# Side-chain edits in a minibinder against a C-methyltransferase domain-containing protein

The target is a C-methyltransferase domain-containing protein from Candidatus Melainabacteria.

Target sequence, possibly a single domain of the protein: MYKTKEEILDYLRKTGFQKRLDKLIKKYKGQKVIIYGGGGIFFETILENYDLSGFNIIGLSDIRFKDNEEYKGFKTFAPASIKAQNPDVVLIATLESAIIEDYFEDELFPEHGKFKYEPFVQTSFIELIKALF

Starting minibinder: MKEHLQKMVRLYLKLEKIDTTPPGEEVLKSQKKVLLRGMQIVIFGLPYTEEVREQFKYRYAKIERLYNKHNFPPEMKNIIEEFLSLLKEILS

Structure prediction before any mutation:
Amino acid sequence: MYKTKEEILDYLRKTGFQKRLDKLIKKYKGQKVIIYGGGGIFFETILENYDLSGFNIIGLSDIRFKDNEEYKGFKTFAPASIKAQNPDVVLIATLESAIIEDYFEDELFPEHGKFKYEPFVQTSFIELIKALF
Amino acid sequence: MKEHLQKMVRLYLKLEKIDTTPPGEEVLKSQKKVLLRGMQIVIFGLPYTEEVREQFKYRYAKIERLYNKHNFPPEMKNIIEEFLSLLKEILS
Repeated sequence: MYKTKEEILDYLRKTGFQKRLDKLIKKYKGQKVIIYGGGGIFFETILENYDLSGFNIIGLSDIRFKDNEEYKGFKTFAPASIKAQNPDVVLIATLESAIIEDYFEDELFPEHGKFKYEPFVQTSFIELIKALF
Repeated sequence: MKEHLQKMVRLYLKLEKIDTTPPGEEVLKSQKKVLLRGMQIVIFGLPYTEEVREQFKYRYAKIERLYNKHNFPPEMKNIIEEFLSLLKEILS
């Protein structure tokens, strides 16, 4: 759907992502944040075009990451290791987060314990339909 | 297939609007959230291709199990049944 950084950036600008970002930074000030989806083009676009320094990002996670490696200057964690890092929140950095939320609830949480998560990009179902179809 | 997308979106919106906030309906509220997530995954997997077949089969089975396990109100039952019927047509 959104396949290029240019398309993703246009989407982020159109939906007012800066306002969402400011809200999240204020909400989680001083709290430990892990970004899930950190190996994807969506997060890379955010990282390249927005200032994330207001977050205390303790690391990135993604289905393809291993523990204690490095990606884009951040420490990485496998999904199974997220809970052990005791994040205050895991922000999901994808256009649409439902399948990742389901993965957390159905596969990670039963085996490794629960953690708080929240979509990094917040778009209503109707706006997602308009953007994707 | 365009018709299936439109119908499924309508069903999602109908389910979303059903009020589950009254006290004593915490299980129903939780299960509504699970249903909406599953429906959203299917909707955003359209148009159907072989690539999404296993995901759609999984969602059909999961939604059907919830339907059989819980005693949903009639209006929710109707939405779930109609959604499952559409998903079955796609998978056929």

All structures and binding outcomes described here are computer predictions rather than measurements.

## Binder helices 1 and 2

The first mutant carries the binder edits Y12F and F44I, and predicted binding is essentially unchanged. In helix 1, F12 lies against target F125 as the tyrosine did, suggesting that the hydroxyl is dispensable. In helix 2, F44 spans target E96, F125, L128, I129, L132 and F133, whereas the smaller I44 reaches only E96 and L132. Binder P47 gains contact with target F133, which may partly compensate. The starting design remains the parent sequence, the best so far and the basis for further edits.

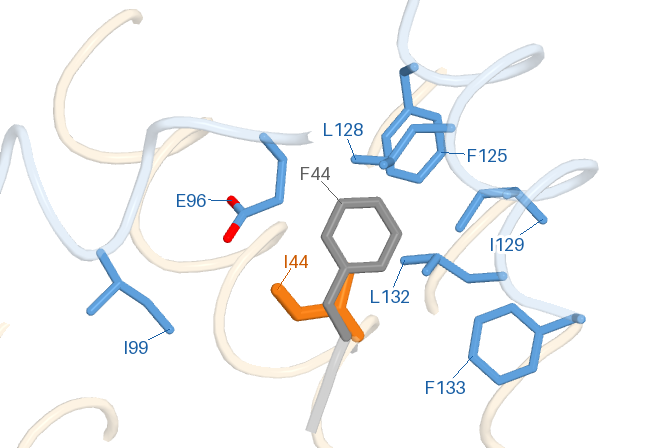
F44I (old side chain gray, new one orange) is shown with target residues in blue, including E96, F125, L132 and F133. These views use one predicted model apiece and draw its polar contacts as dashes; the text follows the consensus of the predictions, so the two can differ.

L5I with I43W also comes out level in the prediction and is not kept. Binder position 5 leaves target F133 and only grazes A131, while the bulky W43 rests on target L128 instead of F125. The binder shifts: its V9 trades target F125 and I129 for L132, and its Y12 loses F125. This nonpolar surface seems to accept more than one packing arrangement.

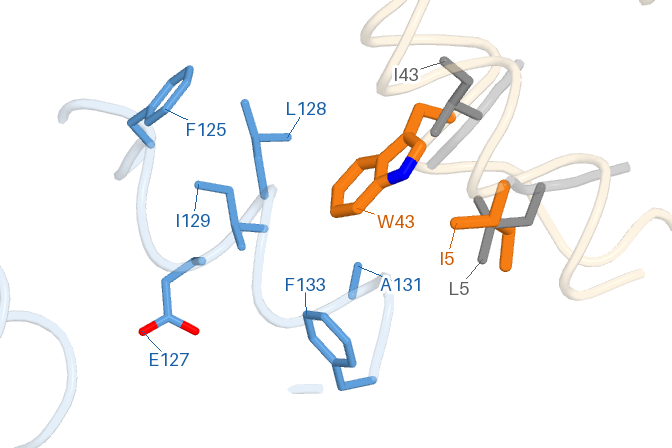
I43W and L5I are shown with target F125, L128, A131 and F133.

## Helix 3 and the polar side chains

Y58F is predicted to impair binding. In the parent sequence, Y58 of helix 3 forms a hydrogen bond to target D106, and the mutant cannot be placed on the target with confidence. Since the edit removes only the hydroxyl, that bond probably helps to position the binder.

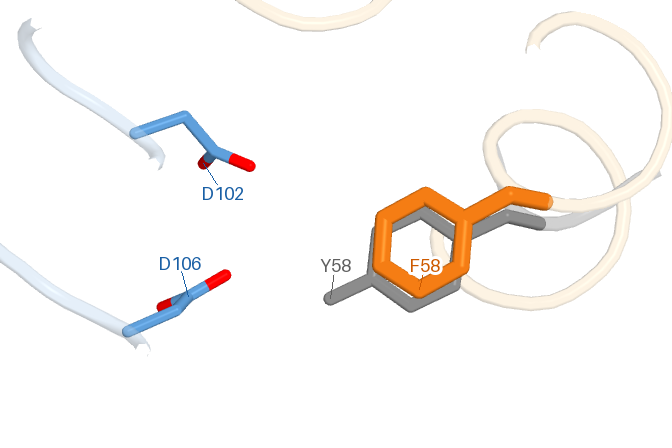
Y58F is shown with target D102 and D106.

R10D makes no appreciable difference to predicted binding and is set aside. Neither arginine nor aspartate at this helix 1 position keeps a steady contact with the target, which likely explains why the charge can be reversed.

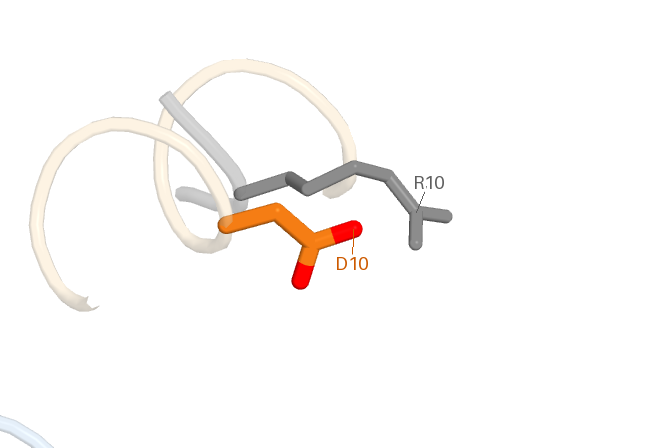
R10D is shown with no target residue near enough to draw.

The mutant combining R37D and R59K comes out behind in the prediction. Binder R37, in helix 2, lies against target A98, E101 and D102 and forms a salt bridge with E101, while R59 in helix 3 pairs with D102. The mutant has no reliable pose. Repulsion between D37 and the target's carboxylates is plausible, but the effects of the two edits cannot be separated.

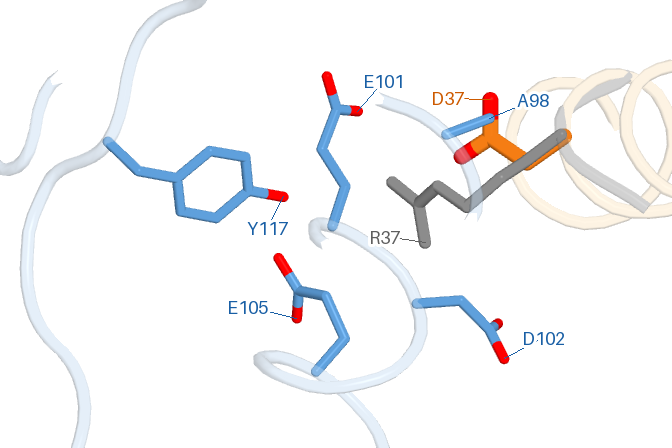
R37D, laid onto the parent's pose, is shown with target A98, E101, D102 and E105.

R37K alone is predicted to destabilize the complex, and its placement is again uncertain. Lysine preserves the charge, so charge appears insufficient here. Arginine's flat guanidinium group can both pack and donate hydrogen bonds in several directions, which may suit the surface formed by target A98, E101 and D102.

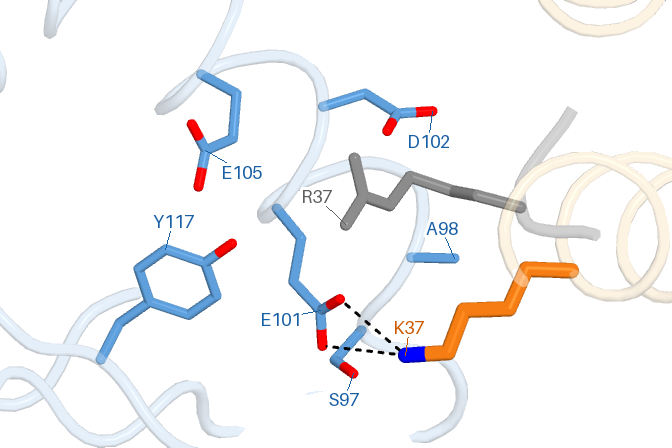
R37K is shown with target A98, E101, D102 and E105.

Together, V9L and L46D are predicted to impair binding. Binder V9 normally nestles against target F125 and I129, and L46, in helix 2, only brushes target F133. No dependable pose emerges for the mutant. Leucine may crowd the valine's site, or aspartate may be unfavorable beside a nonpolar surface.

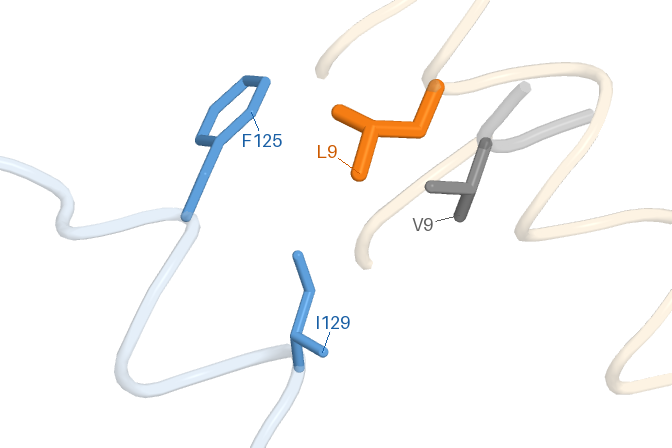
V9L is shown with target F125 and I129.

K62R falls behind the parent sequence in the prediction. K62, in helix 3, forms salt bridges with target D102 and D106, whereas the arginine mutant has no clearly defined binding mode. Lysine's compact ammonium group may fit between these aspartates better than a broad guanidinium does.

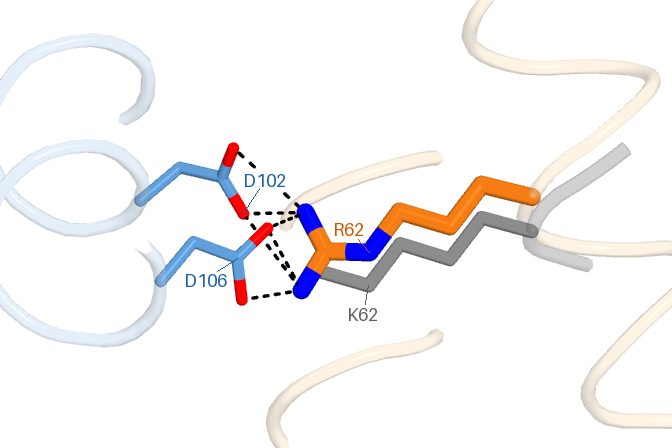
K62R is shown with target D102 and D106.

K62L is likewise predicted to destabilize the complex and leaves the pose unresolved. Leucine cannot form salt bridges with target D102 and D106. Taken with K62R, this suggests that the site needs both the charge and the shape of lysine.

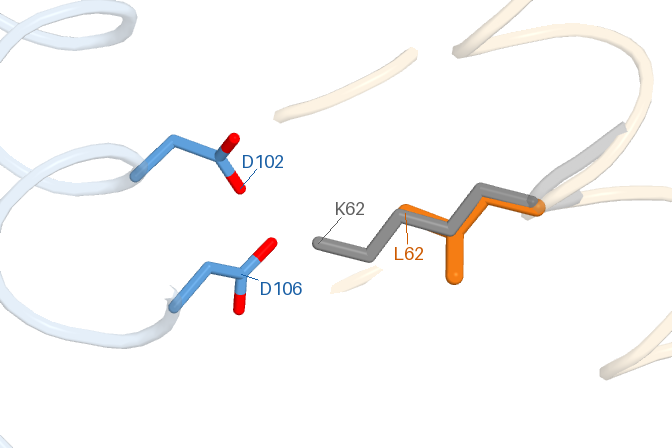
K62L, laid onto the parent's pose, is shown with target D102 and D106.

## Around target E96 and D102

Q40K with R59Q is predicted to improve binding greatly. In helix 2, K40 retains the glutamine's packing against target E96, A98 and F125, but replaces its hydrogen bond to E96 with a salt bridge. Lysine suits such a boundary, having a nonpolar stem and a charged tip. Binder position 59 goes from a salt bridge to a hydrogen bond with target D102, and binder R37 moves its salt bridge from target E101 to D102. The gain could reflect the new ion pair, less crowding of positive charge around D102, or both. This mutant becomes the parent sequence, and both edits are carried forward.

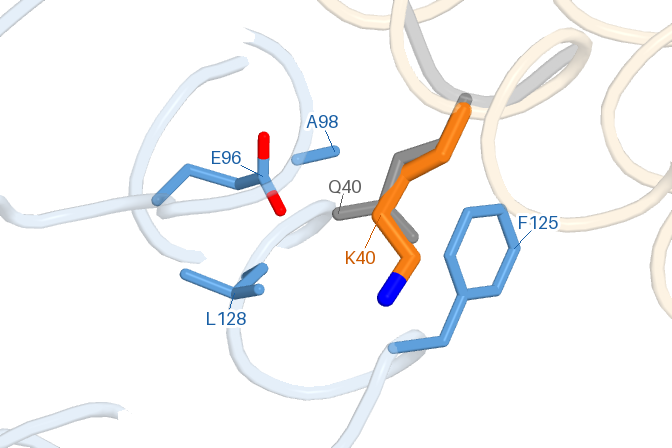
Q40K is shown with target E96, A98, F125 and L128.

F44Y leaves predicted binding about where it was and is not adopted. The ring keeps most of its packing but gives up target F133, which binder P47 now touches. The new hydroxyl forms a hydrogen bond to target E96, while binder K40 loses its packing and salt bridge there. One polar interaction seems simply to replace another.

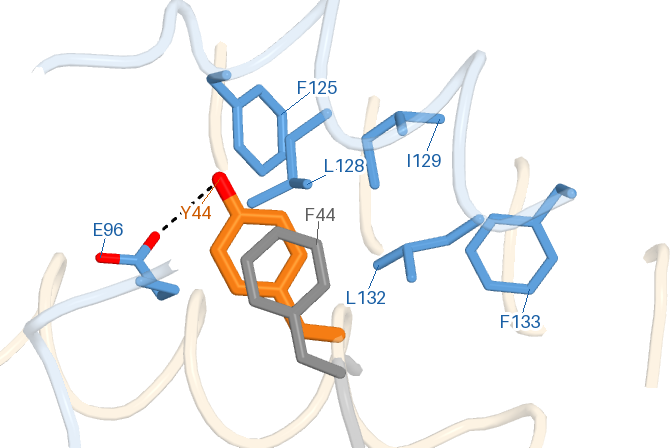
F44Y is shown with target E96, F125, L128, I129 and L132.

The mutant with R37E and K62R comes out far behind in the prediction. In the parent sequence, binder R37 and K62 both pair with target D102, and K62 also pairs with D106; the mutant yields no trustworthy pose. Glutamate presumably repels this acidic surface, but K62R was already unfavorable by itself, so the loss cannot be assigned to R37E alone.

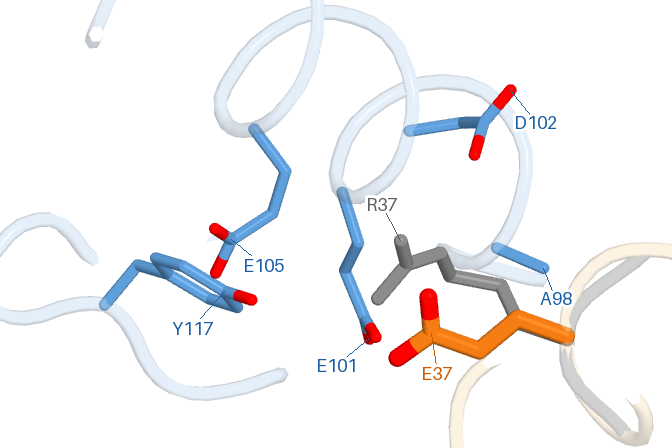
R37E, laid onto the parent's pose, is shown with target A98, E101, D102 and E105.

K40E is predicted to destabilize the complex severely. Binder E40 keeps contact with target A98 and forms a hydrogen bond to T123, but loses the packing on E96 and F125 along with the salt bridge. In helix 1, L5 moves from target F133 to L132, and V9 loses target I129. Like charges at binder position 40 and target E96 probably repel, disturbing the nearby packing.

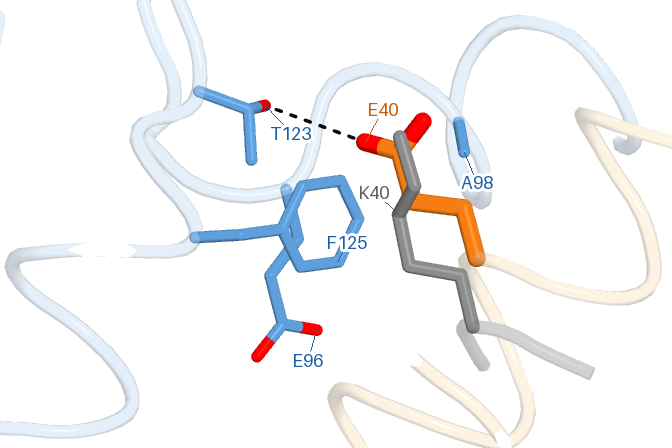
K40E is shown with target E96, A98, T123 and F125.

A large drop in predicted binding follows Y12S with F44R. Binder S12 no longer holds target F125, and R44 touches only target E96, abandoning the nonpolar residues that phenylalanine covered. Binder K40 also loses its salt bridge to E96. Earlier mutants tolerated F12, I44 and Y44, so the likely problem is the loss of hydrophobic packing at one or both positions.

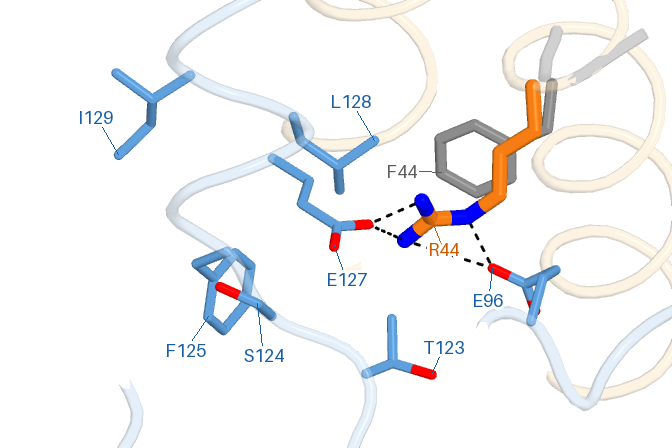
F44R is shown with target E96, F125, L128 and I129.

Q55W with Y58H is predicted to impair binding strongly. In helix 3, W55 packs against target I99, which the glutamine only skimmed, but the shorter H58 loses the hydrogen bond to target D106 and makes only marginal contact with D102 and D106. Binder R37 regains a salt bridge to target E101, while binder V9 and F44 lose target I129 and F125, respectively. The result agrees with Y58F in pointing to the tyrosine hydroxyl, although tryptophan's bulk may also contribute.

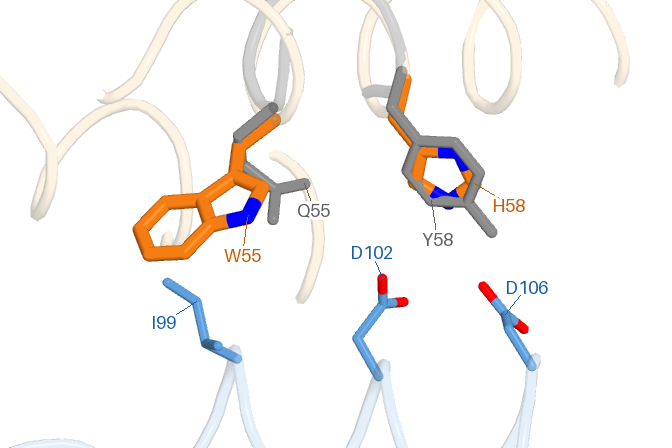
Y58H and Q55W are shown with target I99, D102 and D106.

## The rim of the interface and helix 4

With L46F, the prediction is a tie, and the parent sequence stands. Binder L46 is only just in reach of target F133, and phenylalanine makes no lasting contact, so the larger side chain appears to have little to gain or lose.

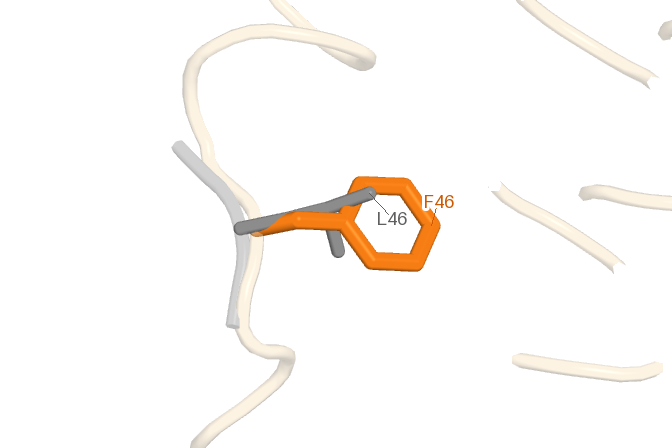
L46F is shown with no target residue within drawing range.

L84I comes out ahead in the prediction and is retained. Neither side chain at this helix 4 position has a steady contact with the target. Elsewhere, binder loop residue P47 gains packing on target F133, and its neighbor Y48 forms a hydrogen bond to the backbone of target M1. Altered packing within the binder might reposition the loop, but the contacts do not establish a cause.

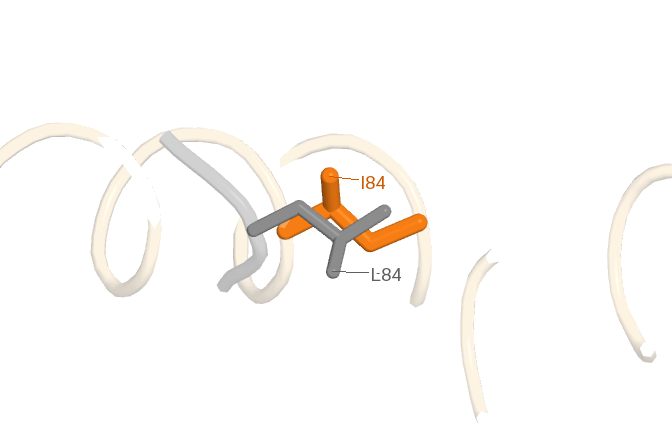
L84I is shown with no target residue close enough to appear.

## What the target asks of a binder

The best design carries Q40K, R59Q and L84I. It comes out far ahead of the start in the prediction, with a confidently modelled interface.

Final sequence: MKEHLQKMVRLYLKLEKIDTTPPGEEVLKSQKKVLLRGMKIVIFGLPYTEEVREQFKYQYAKIERLYNKHNFPPEMKNIIEEFISLLKEILS

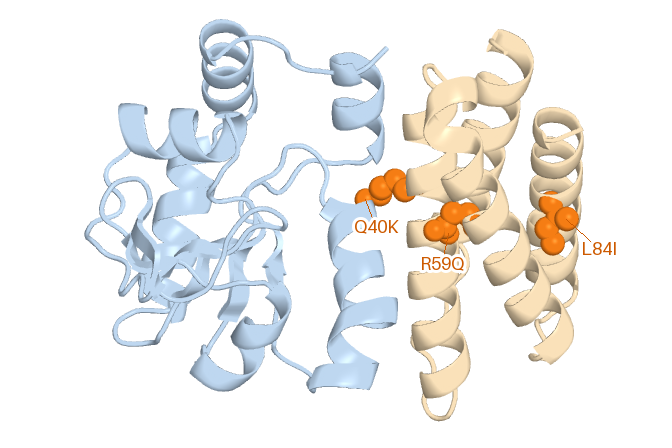
The whole final complex is shown with the target pale blue, the binder pale orange and the side chains that differ from the start as orange spheres.

The predictions favor hydrophobic cover for target F125, I126, L128, I129, L132 and F133. Binder F44 spans most of this patch, joined by L5, V9, Y12, L13, I43 and P47, while I41 covers target A98 and I99. Several nonpolar or aromatic replacements are tolerated, though none tried on this patch offers a predicted gain.

The acidic surface appears more selective. The predictions favor binder K40 at target E96, R37 at E101 and D102, Y58 at D106, and K62 between D102 and D106. Neutral Q59, hydrogen-bonded to D102, is favored in combination with K40, and away from the interface isoleucine is preferred to leucine at position 84.

The predictions argue against acidic side chains at binder positions 37 and 40, removal of the Y58 hydroxyl, leucine at 62, the V9L and L46D pair, and giving up hydrophobic packing at 12 and 44 together. Even exchanging lysine and arginine at 37 or 62 is disfavored, so this target seems to want the shape of a side chain matched as well as its charge.